A tyrosine on a helix of the target, a darcynin family protein from Streptomyces, lies at the heart of this site, offering a ring to pack against and a hydroxyl for hydrogen bonds. A helical minibinder of 94 residues approaches it from several sides.

Target sequence: MKYGIFIGYTFTPAWLAKSWEERERFQQEHLAPIFEKYADRLSVQQYDAEAFSASPTDFAFIETEDLRAYYFFIEELRDTALFAEGLARIDVIHVGLADGYRHFAKEVLDADDSR

Starting binder: GEALQRRIFHLRRRLLALDYAIRISEEVLEELEAASVEGISEAIASGRGTPRFIRNAKAENNPLYKQIRANLQILKRQFRETDRLYQAALAEAS

Predicted complex (target, then binder):
Amino acid sequence: MKYGIFIGYTFTPAWLAKSWEERERFQQEHLAPIFEKYADRLSVQQYDAEAFSASPTDFAFIETEDLRAYYFFIEELRDTALFAEGLARIDVIHVGLADGYRHFAKEVLDADDSR
Amino acid sequence: GEALQRRIFHLRRRLLALDYAIRISEEVLEELEAASVEGISEAIASGRGTPRFIRNAKAENNPLYKQIRANLQILKRQFRETDRLYQAALAEAS
Repeated sequence: MKYGIFIGYTFTPAWLAKSWEERERFQQEHLAPIFEKYADRLSVQQYDAEAFSASPTDFAFIETEDLRAYYFFIEELRDTALFAEGLARIDVIHVGLADGYRHFAKEVLDADDSR
Repeated sequence: GEALQRRIFHLRRRLLALDYAIRISEEVLEELEAASVEGISEAIASGRGTPRFIRNAKAENNPLYKQIRANLQILKRQFRETDRLYQAALAEAS
């Protein structure tokens, strides 16, 4: 079963006060290894939304069949200074099933003999 | 009459949809609970788990887990309410 997970998050003034070079170094040293660790089990796409919304300023869309990999990934991220020191905050999470209606129709509606 | 039979059919299909959503929600919560236990155990065994990481990795503190758990309560309430309406419609038809 394939899941889609939408995460809206917002960088705080503390993060935005950092230089571009400081942000790049932080990303390379503390975030990139986490993304690489789970790259074989999670498809992660990141989007800059600052031009379109004040909150969230960014979002990620994650696709996976492995919710445990997602769990480990997000908990490692939450333990980095990015989230643990409030450089960003998570605004919203949505989760859904790929082709969920088709799975429901096949498993439930087709099995239902009382038409 | 015909309106009552259509209502019975609609309510039954709503119950089927709610039951399916509840089952999926419970299966996902179980998977996240297992991931939480596994992740905490590994962190302790490896000596890498800080108190903050271990606290945050508990399922009850995971944002997705909390959100699904809260939604499951809503789904169960909706199921019970829909079931009451369904039983009343069946009684009216008998």

All structures and effects on binding described here are computed, not measured. The tyrosine is target Y71. Each design applies edits to the incumbent, the best binder so far, and is compared with it.

## Design 1: R52N, N62M

With R52N and N62M, predicted binding is greatly reduced. In the incumbent, R52 on helix 2 forms a salt bridge with target D79, while loop residue N62 hydrogen-bonds to target E75. Asparagine lacks the charge for the first role and methionine the donor for the second. Either could matter, but the edited binder cannot be placed reliably.

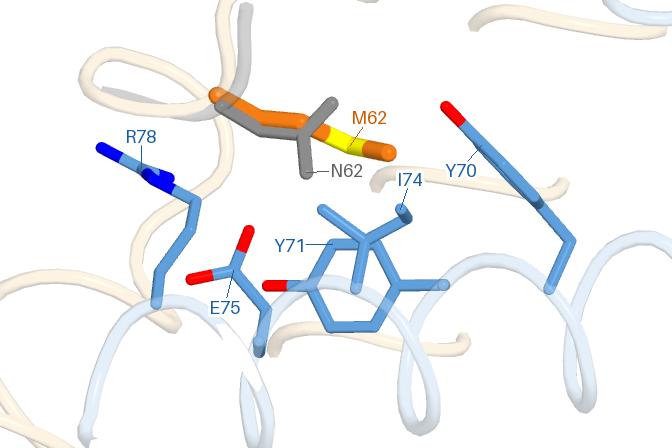
N62M near target Y71 and E75, with the old side chain gray, the new one orange and target residues blue. Only one of the repeated predictions is pictured each time, with dashes for its possible hydrogen bonds; some don't hold up in repeat predictions, and the text doesn't count them.

## Design 2: Y20A, A59L

The pair Y20A and A59L ranks far lower, and its position on the target is uncertain. Alanine removes the helix 1 ring that rests on target F104 and V108. Leucine adds bulk where the binder's loop backbone hydrogen-bonds to target Y71, so crowding is also possible.

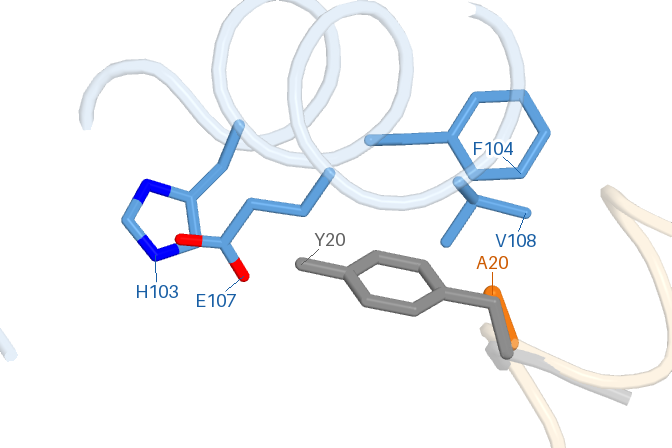
Y20A beside target F104 and V108.

## Design 3: R14Q, K58N, Q67A

Combining R14Q, K58N and Q67A is predicted to be severely damaging. Of the original residues, only Q67 on helix 3 has substantial contact, lying against target I93 and hydrogen-bonding to its backbone. Alanine cannot make that bond, although without a dependable complex the cause stays open.

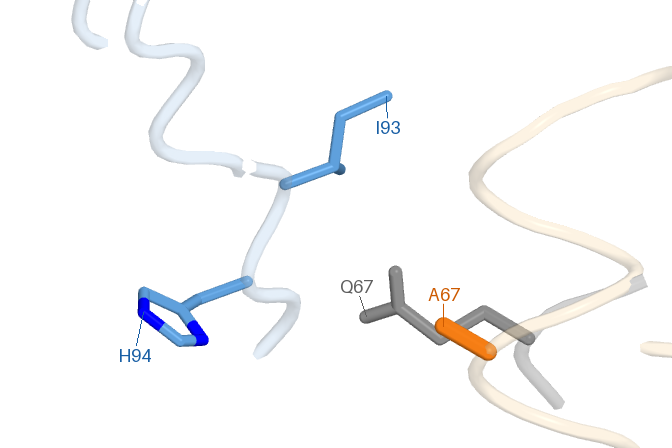
Q67A beside target I93 and H94.

## Design 4: Y20L, L32I, N56S

Predicted binding is much weaker after Y20L, L32I and N56S. The original residues meet target F104 and V108, Y71, and R78, respectively. Leucine may cover less surface than a ring, and isoleucine branches closer to the backbone, but no reliable structure emerges to test these ideas.

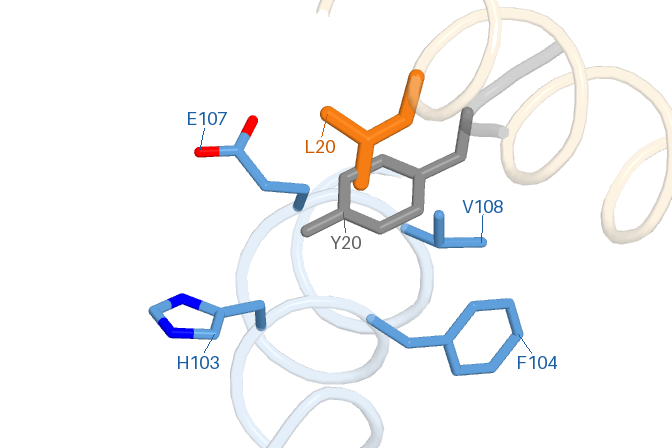
Y20L near target F104 and V108.

## Design 5: Y20W, Q67M

With Y20W and Q67M, predicted binding is improved, and this design becomes the incumbent. The larger ring keeps target F104 and V108 and also reaches L97, G100 and H103. Methionine trades a hydrogen bond for packing along the target strand at I93, H94 and V95. Broader packing plausibly explains the gain, though neither edit is isolated.

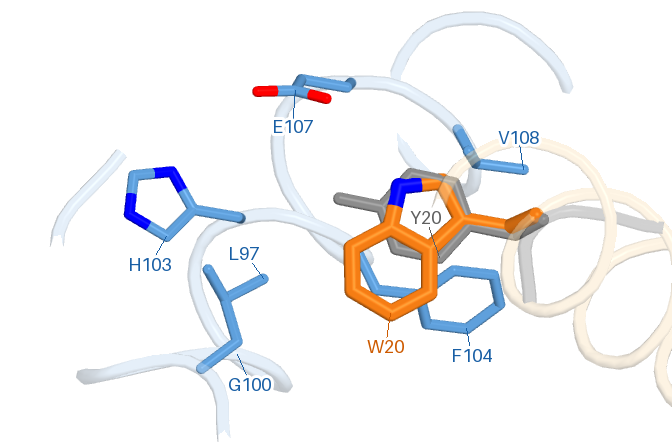
Y20W among target L97, G100, H103, F104 and V108.

## Design 6: R12N, E38S, N56H

The design carrying R12N, E38S and N56H ranks lower. Helix 1 loses the salt bridges from R12 to target D112 and from E38 to target R68. The histidine gains hydrogen bonds to target E75 and D79, which apparently do not compensate.

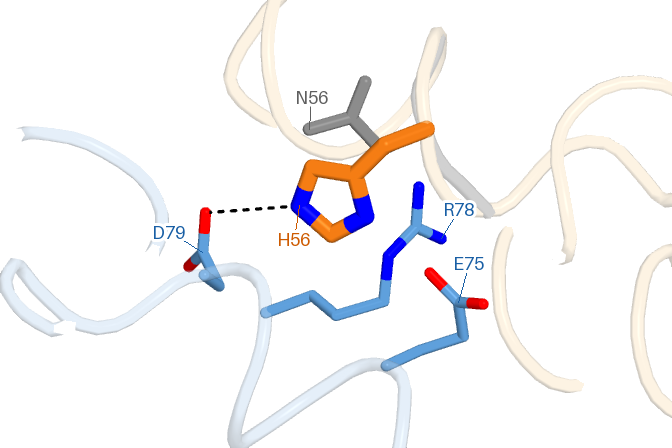
N56H beside target E75, R78 and D79.

## Design 7: A34P, A35I, M67Q

Together, A34P, A35I and M67Q sharply reduce predicted binding, leaving no trustworthy arrangement. Proline lacks the backbone hydrogen a helix needs, so it may distort helix 1 beside target R68 and Y71. Reverting binder M67 could also cost strand packing. The isoleucine's effect cannot be separated from these.

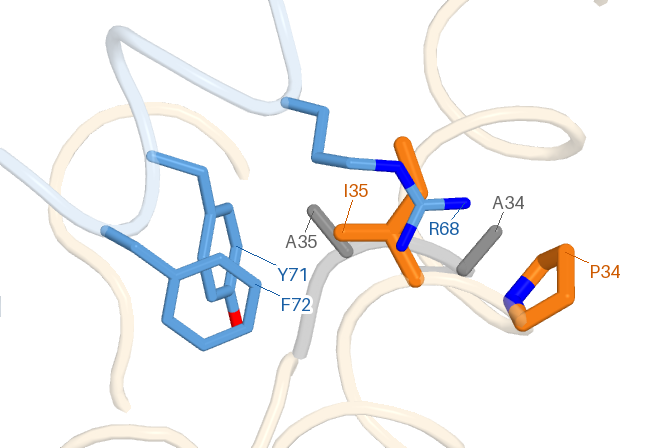
A35I and A34P near target R68, Y71 and F72.

## Design 8: R13F, N62V

R13F and N62V are predicted to be tolerated, with about the same rank, and the incumbent stays. Phenylalanine exchanges a salt bridge to target D113 for packing on F104. Valine keeps contact with target Y71 but loses the hydrogen bond to E75. These polar contacts may be dispensable, or the new packing may offset them.

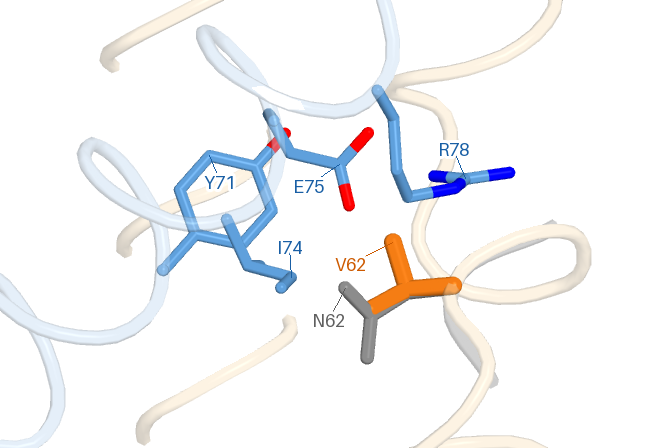
N62V beside target Y71 and E75.

## Design 9: A35I, N56R, L64M

With A35I, N56R and L64M, predicted binding is weaker. Isoleucine adds contacts with target L67 and F72, methionine reaches target I5 while leaving I93, and arginine hydrogen-bonds to the backbone of target R78. Elsewhere, binder W20, V28 and E38 lose some packing. The contacts give no clear explanation, though placing arginine near another arginine may be costly.

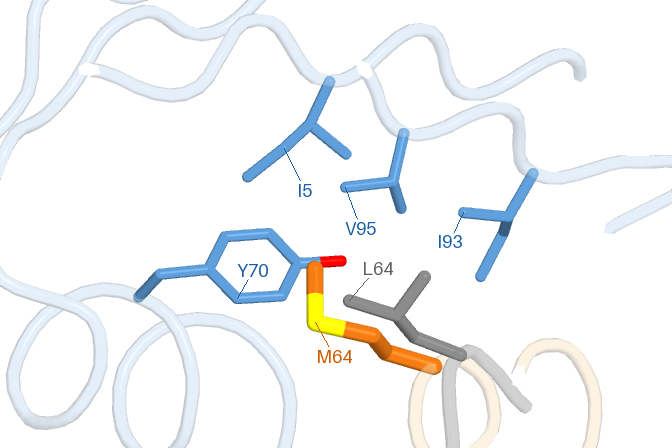
L64M among target I5, Y70, I93 and V95.

## Design 10: L16K, I24M, E31D

The helix 1 edits L16K, I24M and E31D rank far lower and yield no credible complex. In the incumbent, L16 lies against target V108 and D112, I24 meets target M1, and E31 only grazes the surface. A charge introduced beside nonpolar target V108 is one plausible cause.

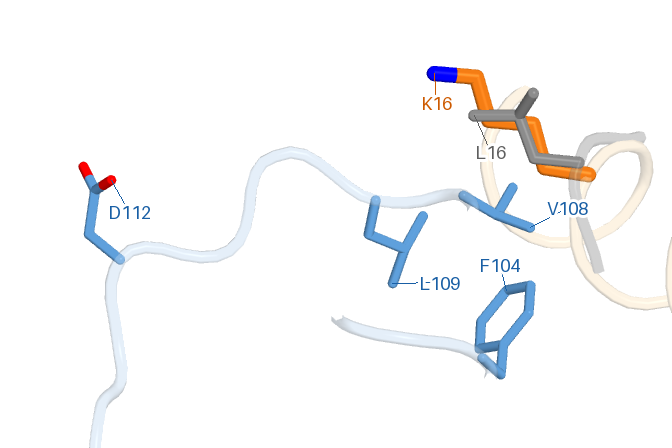
L16K near target F104, V108 and D112.

## Design 11: W20Y, K58N, M67A

Predicted binding is greatly reduced by W20Y, K58N and M67A. Tyrosine retains only target F104 and V108, alanine loses hold of the target strand, and binder position 58 remains peripheral. This removes both side chains introduced in design 5, supporting their joint value.

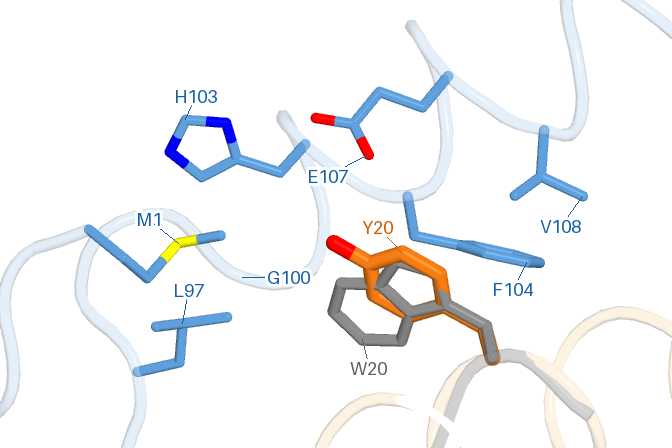
W20Y among target L97, G100, H103, F104 and V108.

## Design 12: A35I, K58Q, M67K

The combination of A35I, K58Q and M67K is predicted to be advantageous and is carried forward. Alanine touches only target R68 and Y71, whereas isoleucine also spans L67 and F72. Lysine packs on target I93 and restores a hydrogen bond to its backbone, while glutamine merely brushes target Y71. Binder E42 also gains a salt bridge to target R68. Since A35I also appears in designs 7 and 9, the accompanying edits evidently matter.

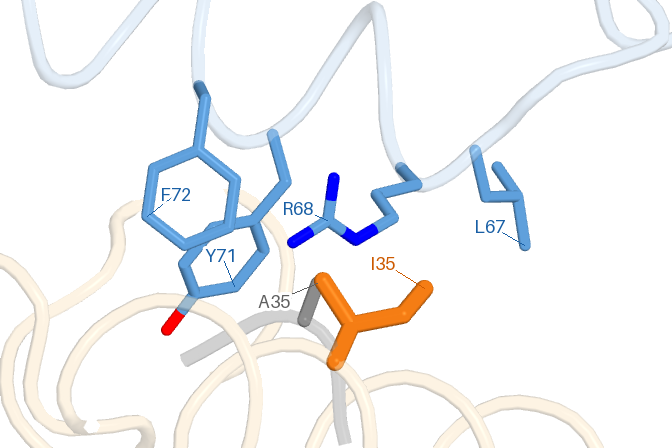
A35I among target L67, R68, Y71 and F72.

## Design 13: I35T, Q58K

After I35T and Q58K, the design ranks lower. Threonine is branched like isoleucine but smaller and polar, and it no longer reaches target L67. Binder L32 loses that contact too, and the E42 salt bridge disappears. Position 58 hardly engages the target either way, making threonine the likelier cause.

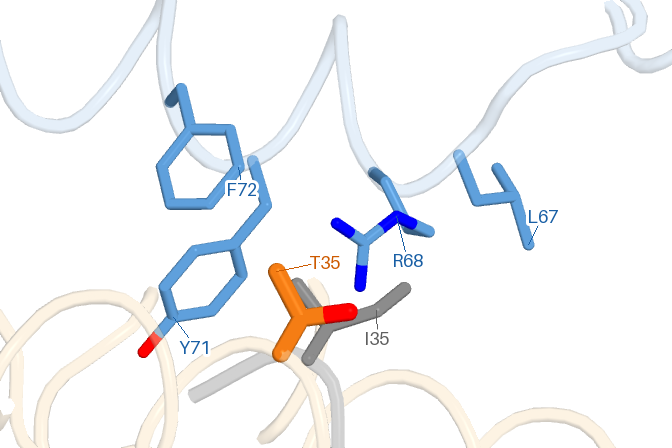
I35T near target L67, R68, Y71 and F72.

## Design 14: R12P, I35F, A57R

Introducing R12P, I35F and A57R is predicted to be damaging. Phenylalanine meets the same target residues as isoleucine. Proline removes the salt bridge to target D112 and may disturb helix 1, while arginine gains a bridge to target D79 but loses the backbone hydrogen bond to Y71. The result therefore says little about the ring itself.

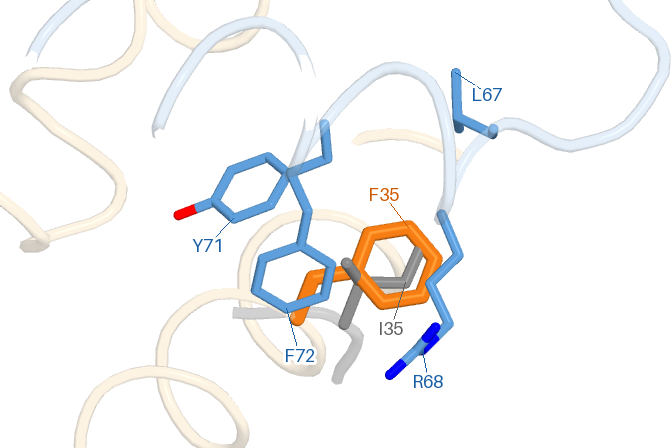
I35F among target L67, R68, Y71 and F72.

## Design 15: Q5E, G39L, L64M

Predicted binding is stronger with Q5E, G39L and L64M, and all are kept. Where glycine offers almost no contact, leucine covers target Y71, F72 and E75, and it may also steady helix 1. Flexible methionine keeps target Y70 and V95 and extends to I5 and L67. Binder E5 makes no lasting contact. The added packing probably contributes, but L64M also occurs in design 9 and cannot take sole credit.

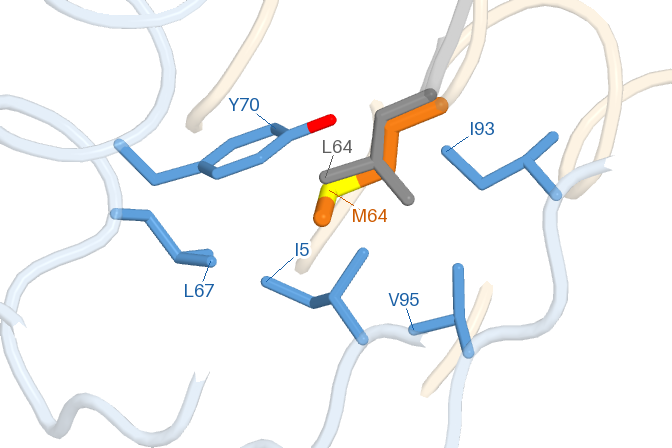
L64M among target I5, L67, Y70 and V95.

## Design 16: L16F, R52A

L16F with R52A reduces predicted binding. Although larger, phenylalanine keeps only target V108, losing F104 and D112, and the nearby salt bridge from binder R12 goes as well. Alanine gives up the contacts with target D79 and A84. Either loss could explain the result.

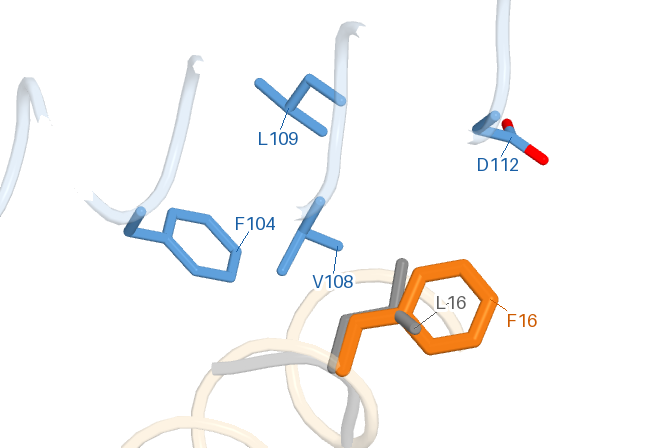
L16F near target F104, V108 and D112.

## What the target wants

The best binder is design 15, which ranks far higher than the start and has a confidently predicted interface. It carries Q5E, Y20W, A35I, G39L, K58Q, L64M and Q67K.

Final binder: GEALERRIFHLRRRLLALDWAIRISEEVLEELEAISVELISEAIASGRGTPRFIRNAQAENNPMYKKIRANLQILKRQFRETDRLYQAALAEAS

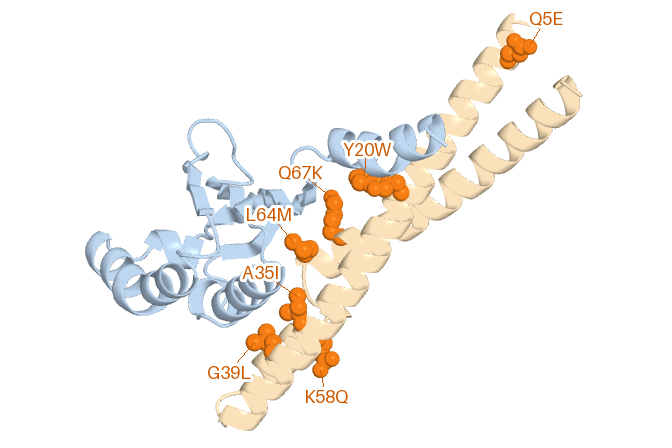
The final complex, with the target pale blue, the binder pale orange and side chains that differ from the start as orange spheres.

The predictions favor broad nonpolar coverage of three target patches. A large aromatic residue at binder position 20, with leucine at 16, suits the surface around target F104 and V108. Aliphatic side chains at 35 and 39 cover target Y71 and F72. Methionine at 64 reaches toward target I5 and V95, accompanied by a long side chain at 67 that packs on target I93 and can hydrogen-bond to its backbone.

Around these patches, the predictions favor complementary charges: binder R12 and R52 opposite target D112 and D79, and binder E38 and E42 opposite target R68. They disfavor designs that put proline in helix 1, shrink position 20, cut 67 to alanine, make 35 polar, replace L16 or strip away those salt bridges. Because every design combines edits, each preference for a single position remains an inference.